# Design review: a minibinder against CcdA

The surface covered on the target, bacterial cytochrome c biogenesis protein CcdA, takes in helical residues, neighbouring loops and a short stretch of strand. An 82-residue minibinder lies across it with two helices. Every structure and outcome described here is a computational prediction, not a measurement.

Target sequence: MTEVYQVTITVPDEAAGGVLADELVGKRLAACVQLLGPIRSVYRWEGKIEDNPEWMCIAKTTAGRFPALLEAVRKLHPYRVPEVLAMPASDGNPDYLKWVADCVKEE

Starting binder: GLNVDREGMSNHELRRLALVERSIAHWKREAEETGSPRALKLYEWFIRLFFLLVRLYQRAVRRRRRAGLGPDDDERHRAQPQ

Modelled complex:
């Protein structure tokens, strides 16, 4: 197991994803953020089935930085219950894993 | 577009504001055409986000000027070791 987390965050559109990416990378909460979209999201919310285009942010960070990343997303995200899920990387290119860890170190 | 002071902002900052302005227009139109409560909430949120970004980017402009940096310089780049 590595210390690196891959984190998925769903946002309502590309602009929200870009702002979030700038925030997370700028505060050293993520080494990088990839934006994928549009995606089609189908989900139940407030008693209705929603079917909406959304975008997905894929962030690379570490287990140690994840709590701060989650807090930053919760403060900035328009949804009360935003999708933020962390998946530990079981293995990876050692140079890349080190780069991720170095990027998110606090100064 | 919305009338705010953008002097000294980087190309990246300007592009980000432009994208948010397009989202404001999109969610306004969606709310007007569909009556969707979600679209209305997003419209209102993107307006707040736009002005938050303006304040953040204006502060970044002042920080770069104090450090002797131009609009396209990155404060992280200036701090890198040789």
């Amino acid at each position: 197991m590595t210390e690196v987390y891959q984190v998925t965050i769903t946002v309502p559109d590309e602009a929200a994803g870009g702002v979030l990416a700038d925030e997370l990378v700028g505060k050293r909460l993520a080494a990088c953020v990839q934006l994928l979209g549009p995606i089609r999201s189908v989900y139940r919310w407030e008693g209705k089935i929603e079917d909406n285009p959304e975008w997905m942010c894929i962030a690379k960070t570490t287990a140690g930085r994840f709590p701060a990343l989650l807090e930053a997303v919760r403060k900035l995200h328009p949804y009360r219950v935003p999708e933020v899920l962390a998946m530990p990387a079981s293995d990876g290119n050692p140079d890349y894993l080190k780069w991720v860890a170095d990027c998110v170190k606090e100064e | 577009g919305l009338n705010v002071d953008r002097e000294g902002m980087s190309n990246h900052e300007l592009r980000r504001l432009a994208l948010v302005e397009r989202s404001i227009a999109h969610w306004k139109r969606e709310a007007e055409e569909t009556g969707s409560p979600r679209a209305l909430k997003l419209y209102e949120w993107f307006i707040r986000l736009f002005f938050l970004l303006v304040r953040l980017y204006q502060r970044a402009v002042r920080r770069r000027r104090r450090a002797g940096l131009g609009p396209d310089d990155d404060e992280r780049h200036r701090a890198q070791p040789q």

At the start, binder helix 1 makes polar contacts with target D13 and D22, while helix 2 covers target P12, A16, V19 and P78 and reaches Y79. All substitutions are in the binder, and each variant is compared with the parent sequence, the best design up to that point.

## 1. Q58S

Q58S presumably makes the binder superior to the parent sequence. Neither side chain at this helix 2 position holds a steady contact with the target, and binder R16 loses its contact with target V19, so the contacts do not explain the gain. S58 is carried forward.

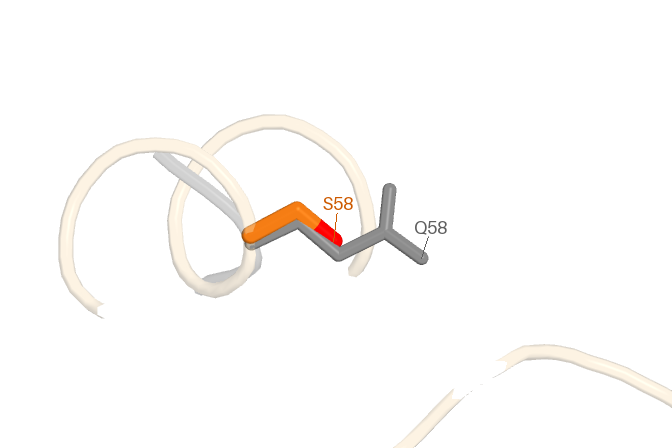
Q58S, with the old side chain gray and the new one orange; target residues, blue in the close-ups, are too distant to appear here. These views use one predicted model apiece and draw its polar contacts as dashes; a bond that most other predictions lack is treated as absent in the text.

## 2. L19V, R38Y and L53V

In the predictions, this triple mutant looks like a large step backward and has no reliable placement on the target. In the parent, L19 rests on target A15, and L53 on target V19. R38 lies against target N52, forms a salt bridge with E54 and hydrogen-bonds to Y79. Tyrosine cannot supply that charge, though any of the substitutions could be responsible.

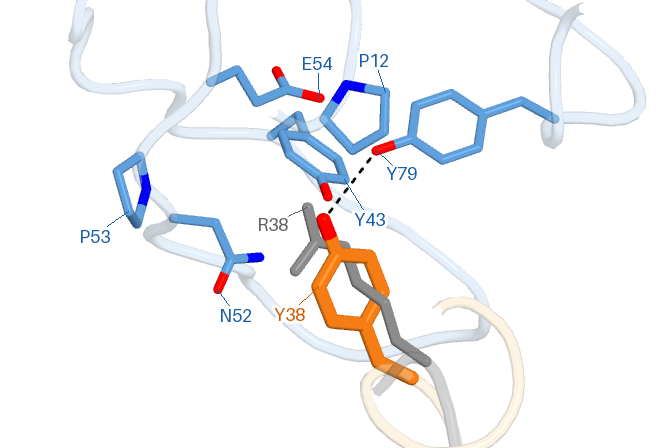
R38Y with target P12, Y43, N52, P53, E54 and Y79.

## 3. R38D, Y57A and A79S

Together, R38D, Y57A and A79S make predicted binding weaker. D38 keeps none of arginine's contacts, plausibly because it is short and shares the charge of target E54. A57 gives up a marginal contact with target D22, and loop position 79 stays off the interface. Position 38 is the likeliest cause, but is not isolated.

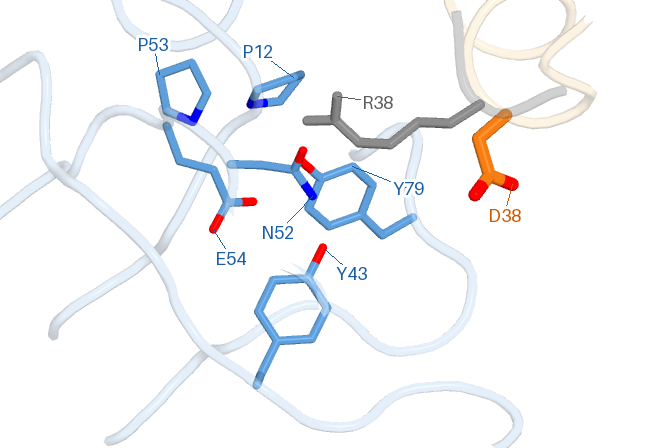
R38D with target P12, Y43, N52, P53, E54 and Y79.

## 4. L19F and L42M

If L19F and L42M are introduced, the computed verdict is severe impairment, and the binder cannot be placed with confidence. Phenylalanine may crowd target A15, while flexible methionine may fit less well than L42 against the rings of target P12 and P78.

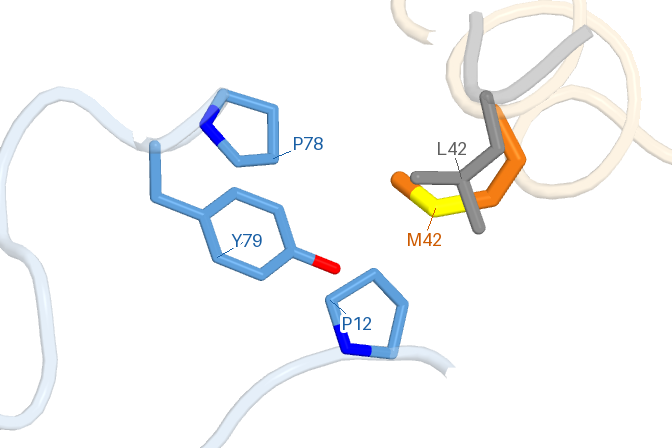
L42M with target P12, P78 and Y79.

## 5. L42V

For the L42V variant, predicted binding deteriorates. Valine still meets target P12 but no longer P78, suggesting that it is too short to span both. Binder W27 gains contact with target P12, and binder W45 with target L76, evidently without compensating. Binder P81 also leaves target W99.

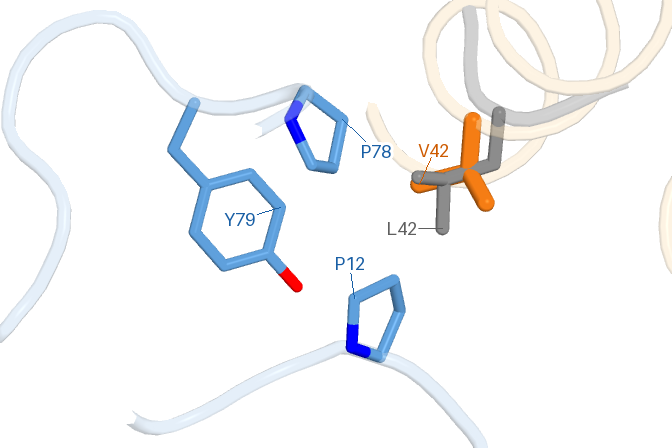
L42V with target P12, P78 and Y79.

## 6. R16Y and L42M

With R16Y and L42M, the complex is predicted to form far less readily, and no dependable arrangement emerges. In the parent, R16 lies over target G18, hydrogen-bonds to its backbone and forms a salt bridge with D22, which tyrosine cannot reproduce. L42M also appears in variant 4, so either substitution may be at fault.

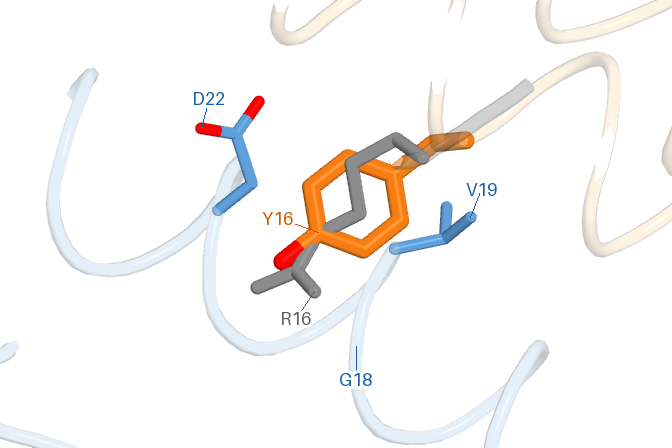
R16Y with target G18, V19 and D22.

## 7. L19A and L53V

L19A with L53V yields a binder predicted to be superior to the parent sequence. A19 only grazes target A15, while V53 keeps leucine's contact with target V19. Smaller side chains may let the helices settle more comfortably, although neither can take sole credit. The trouble in variant 2 now seems more likely to stem from L19V or R38Y. Both new substitutions are kept.

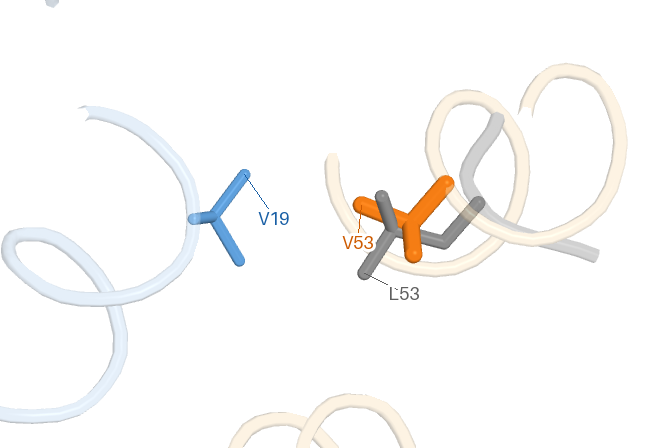
L53V with target V19.

## 8. A19L, L42P and R76K

As modelled, this mutant looks like a major step backward, with no convincing bound position. Leucine opposite target A15 is tolerated in earlier parents, and loop residue R76 only brushes target G26. That leaves L42P as the main suspect, since proline removes the side chain spanning target P12 and P78 and tends to break helices.

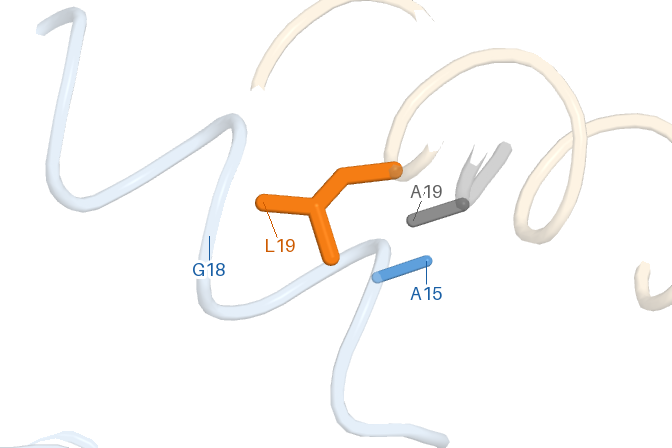
A19L with target A15 and G18.

## 9. H12Q, R38F and P81T

H12Q, R38F and P81T make predicted binding much weaker, leaving the binder's placement uncertain. In the parent, H12 touches and hydrogen-bonds to target D22, while loop residue P81 has no steady partner. Phenylalanine cannot reproduce the hydrogen bond from R38 to target Y79, a possible cause that cannot be separated from the other substitutions.

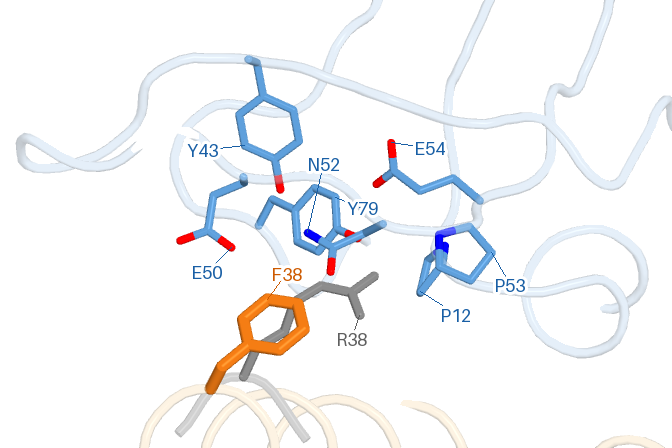
R38F, laid onto the earlier design's pose, with target P12, Y43, E50, N52, P53, E54 and Y79.

## 10. A25E, F46H and L52R

With A25E, F46H and L52R introduced, the computed verdict is improvement. F46 lies against target P12, D13 and A16, whereas H46 concentrates on D13 and adds a hydrogen bond to it. L52 merely skims target L76, whereas R52 rests against it and forms a salt bridge with E23, despite the like charge of nearby K27. Position 25 stays off the interface.

The gain plausibly comes from giving the target's acidic groups polar partners. All three substitutions enter the parent sequence.

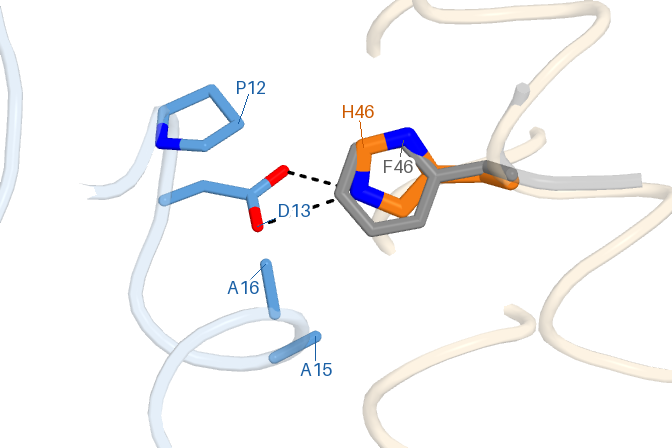
F46H with target P12, D13, A15 and A16.

## 11. H26R

For the H26R variant, predicted binding persists essentially unchanged. H26, on helix 1, has no steady partner, and arginine makes only glancing contact with target P12, D13 and P53. Being near an acidic residue is apparently not enough, and H26 stays.

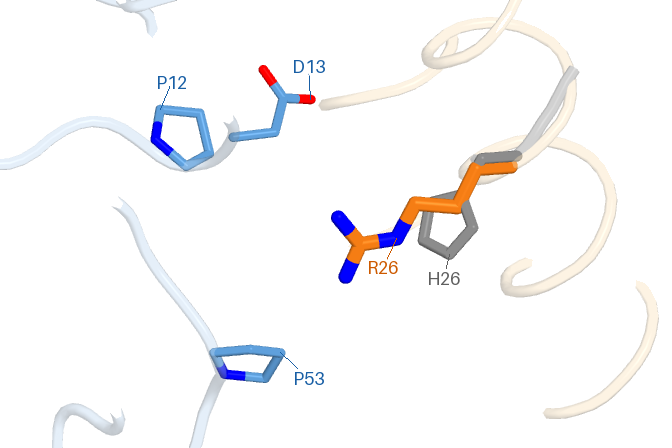
H26R with target P12, D13 and P53.

## 12. A19Q, H46F and R52L

Upon A19Q, H46F and R52L, the complex is expected to form less readily. Q19 meets target A15, as alanine does. F46 regains target A16 but loses the hydrogen bond to D13, and L52 forfeits the salt bridge with target E23. Binder R16 also regains target V19. The decline with E25 still present supports the value of H46, R52 or both, although Q19 may contribute.

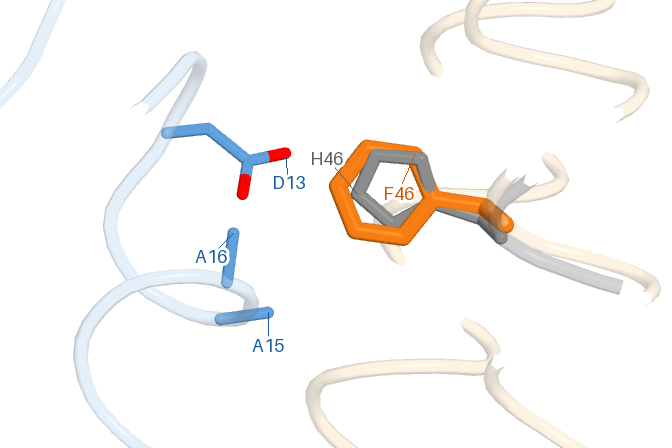
H46F with target D13, A15 and A16.

## 13. A19D, K41P and L49Y

A19D, K41P and L49Y presumably leave the binder far inferior to the parent sequence. D19 brings a charge beside nonpolar target A15 and scarcely contacts it, while the bulkier Y49 still meets target V19. Position 41 has no steady target contact, but proline there could distort helix 2. That would fit the loss of the hydrogen bond between binder R38 and target Y79.

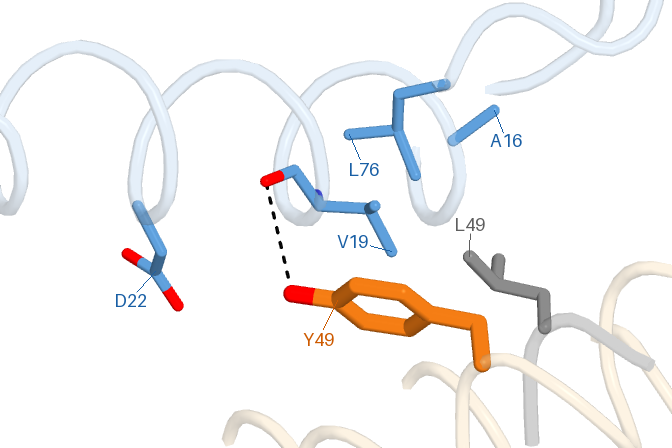
L49Y with target A16, V19, D22 and L76.

## 14. R16K and S23F

In the models, the R16K and S23F mutant looks like a large step backward. K16 preserves both the backbone hydrogen bond to target G18 and the salt bridge with D22. F23 presses against target D13 and A15 but loses serine's hydrogen bond to D13. Binder A19 also loses target A15, and binder H46 sits less closely against D13. A bulky ring beside the aspartate is the more apparent problem, though lysine is not cleared.

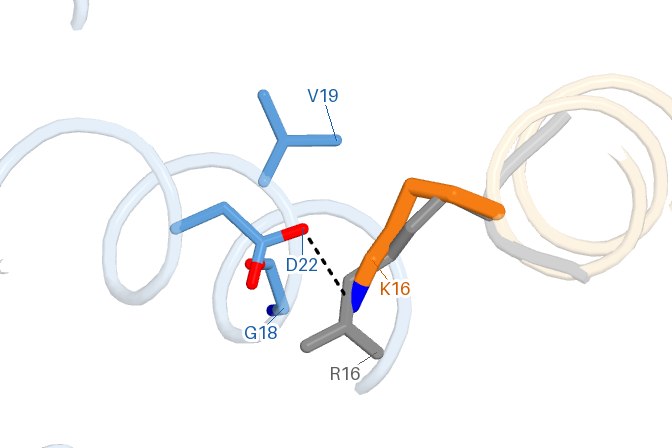
R16K with target G18, V19 and D22.

## 15. H26R and P71H

H26R with P71H makes predicted binding no different to speak of. R26 again just grazes target D13, and loop position 71 has no steady partner as either residue. Neither substitution is kept.

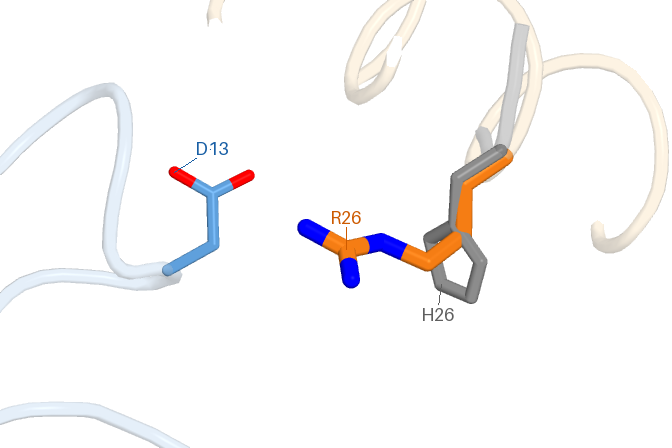
H26R with target D13.

## 16. R16Q

If R16Q is introduced, the computed verdict is impairment. Glutamine still lies over target G18 and bonds to its backbone, but a neutral hydrogen bond replaces the salt bridge with D22. Close contacts of binder A19 with target A15 and binder H46 with target D13 also lapse. This lone substitution suggests that arginine's charge, its reach or both matter.

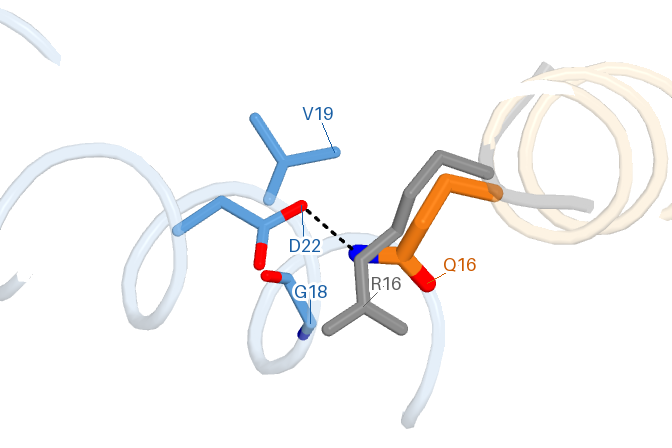
R16Q with target G18, V19 and D22.

## 17. L42I

For the L42I variant, binding probably deteriorates. Like valine, isoleucine keeps target P12 and loses P78. Binder R38 gains a salt bridge with target E54, while binder H46 loosens against target D13. Since isoleucine matches leucine in size, shape seems decisive: branching next to the backbone may keep it from reaching both prolines.

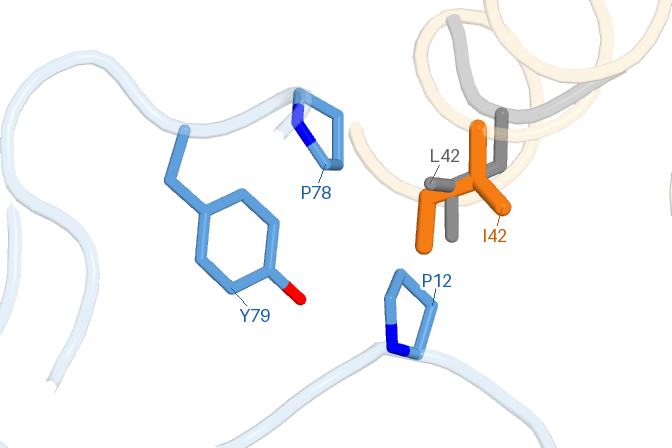
L42I with target P12, P78 and Y79.

## What the predictions favor

The best design is variant 10, carrying L19A, A25E, F46H, L52R, V53 in place of L53, and Q58S. Its modelled interface is confident, and its predicted binding is far better than the starting binder's.

Final binder: GLNVDREGMSNHELRRLAAVERSIEHWKREAEETGSPRALKLYEWHIRLFFRVVRLYSRAVRRRRRAGLGPDDDERHRAQPQ

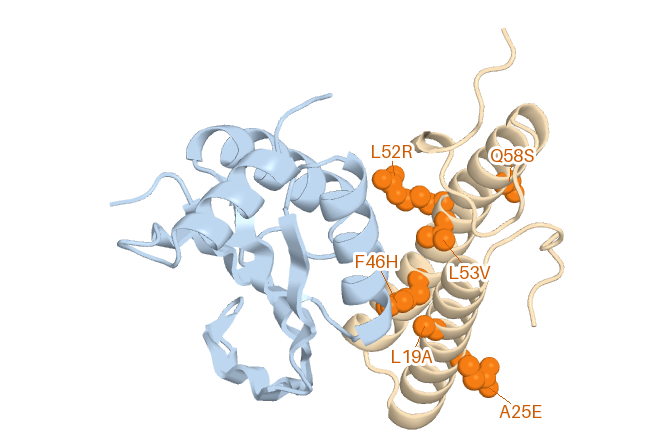
The final complex, with the target pale blue, the binder pale orange and the side chains that differ from the start as orange spheres.

The predictions favor polar partners for the target's acidic residues. Binder S23, W27 and H46 hydrogen-bond to target D13, H12 and R16 engage target D22, and R52 pairs with target E23. Arginine also suits binder position 38, where it reaches target N52 and Y79, although it is only ever replaced alongside other residues.

The nonpolar contacts appear to depend on shape. Leucine is preferred at binder position 42, spanning target P12 and P78. Binder W45, never varied, covers target A16, H77 and P78 and bonds to the L76 backbone. Binder L49 and V53 cover target V19, and a small A19 suits target A15.

The single substitutions argue against valine or isoleucine at binder position 42 and glutamine at 16. Combined ones suggest avoiding proline within helix 2, methionine at 42, a bulky ring at 23, and aromatic or acidic residues at 38.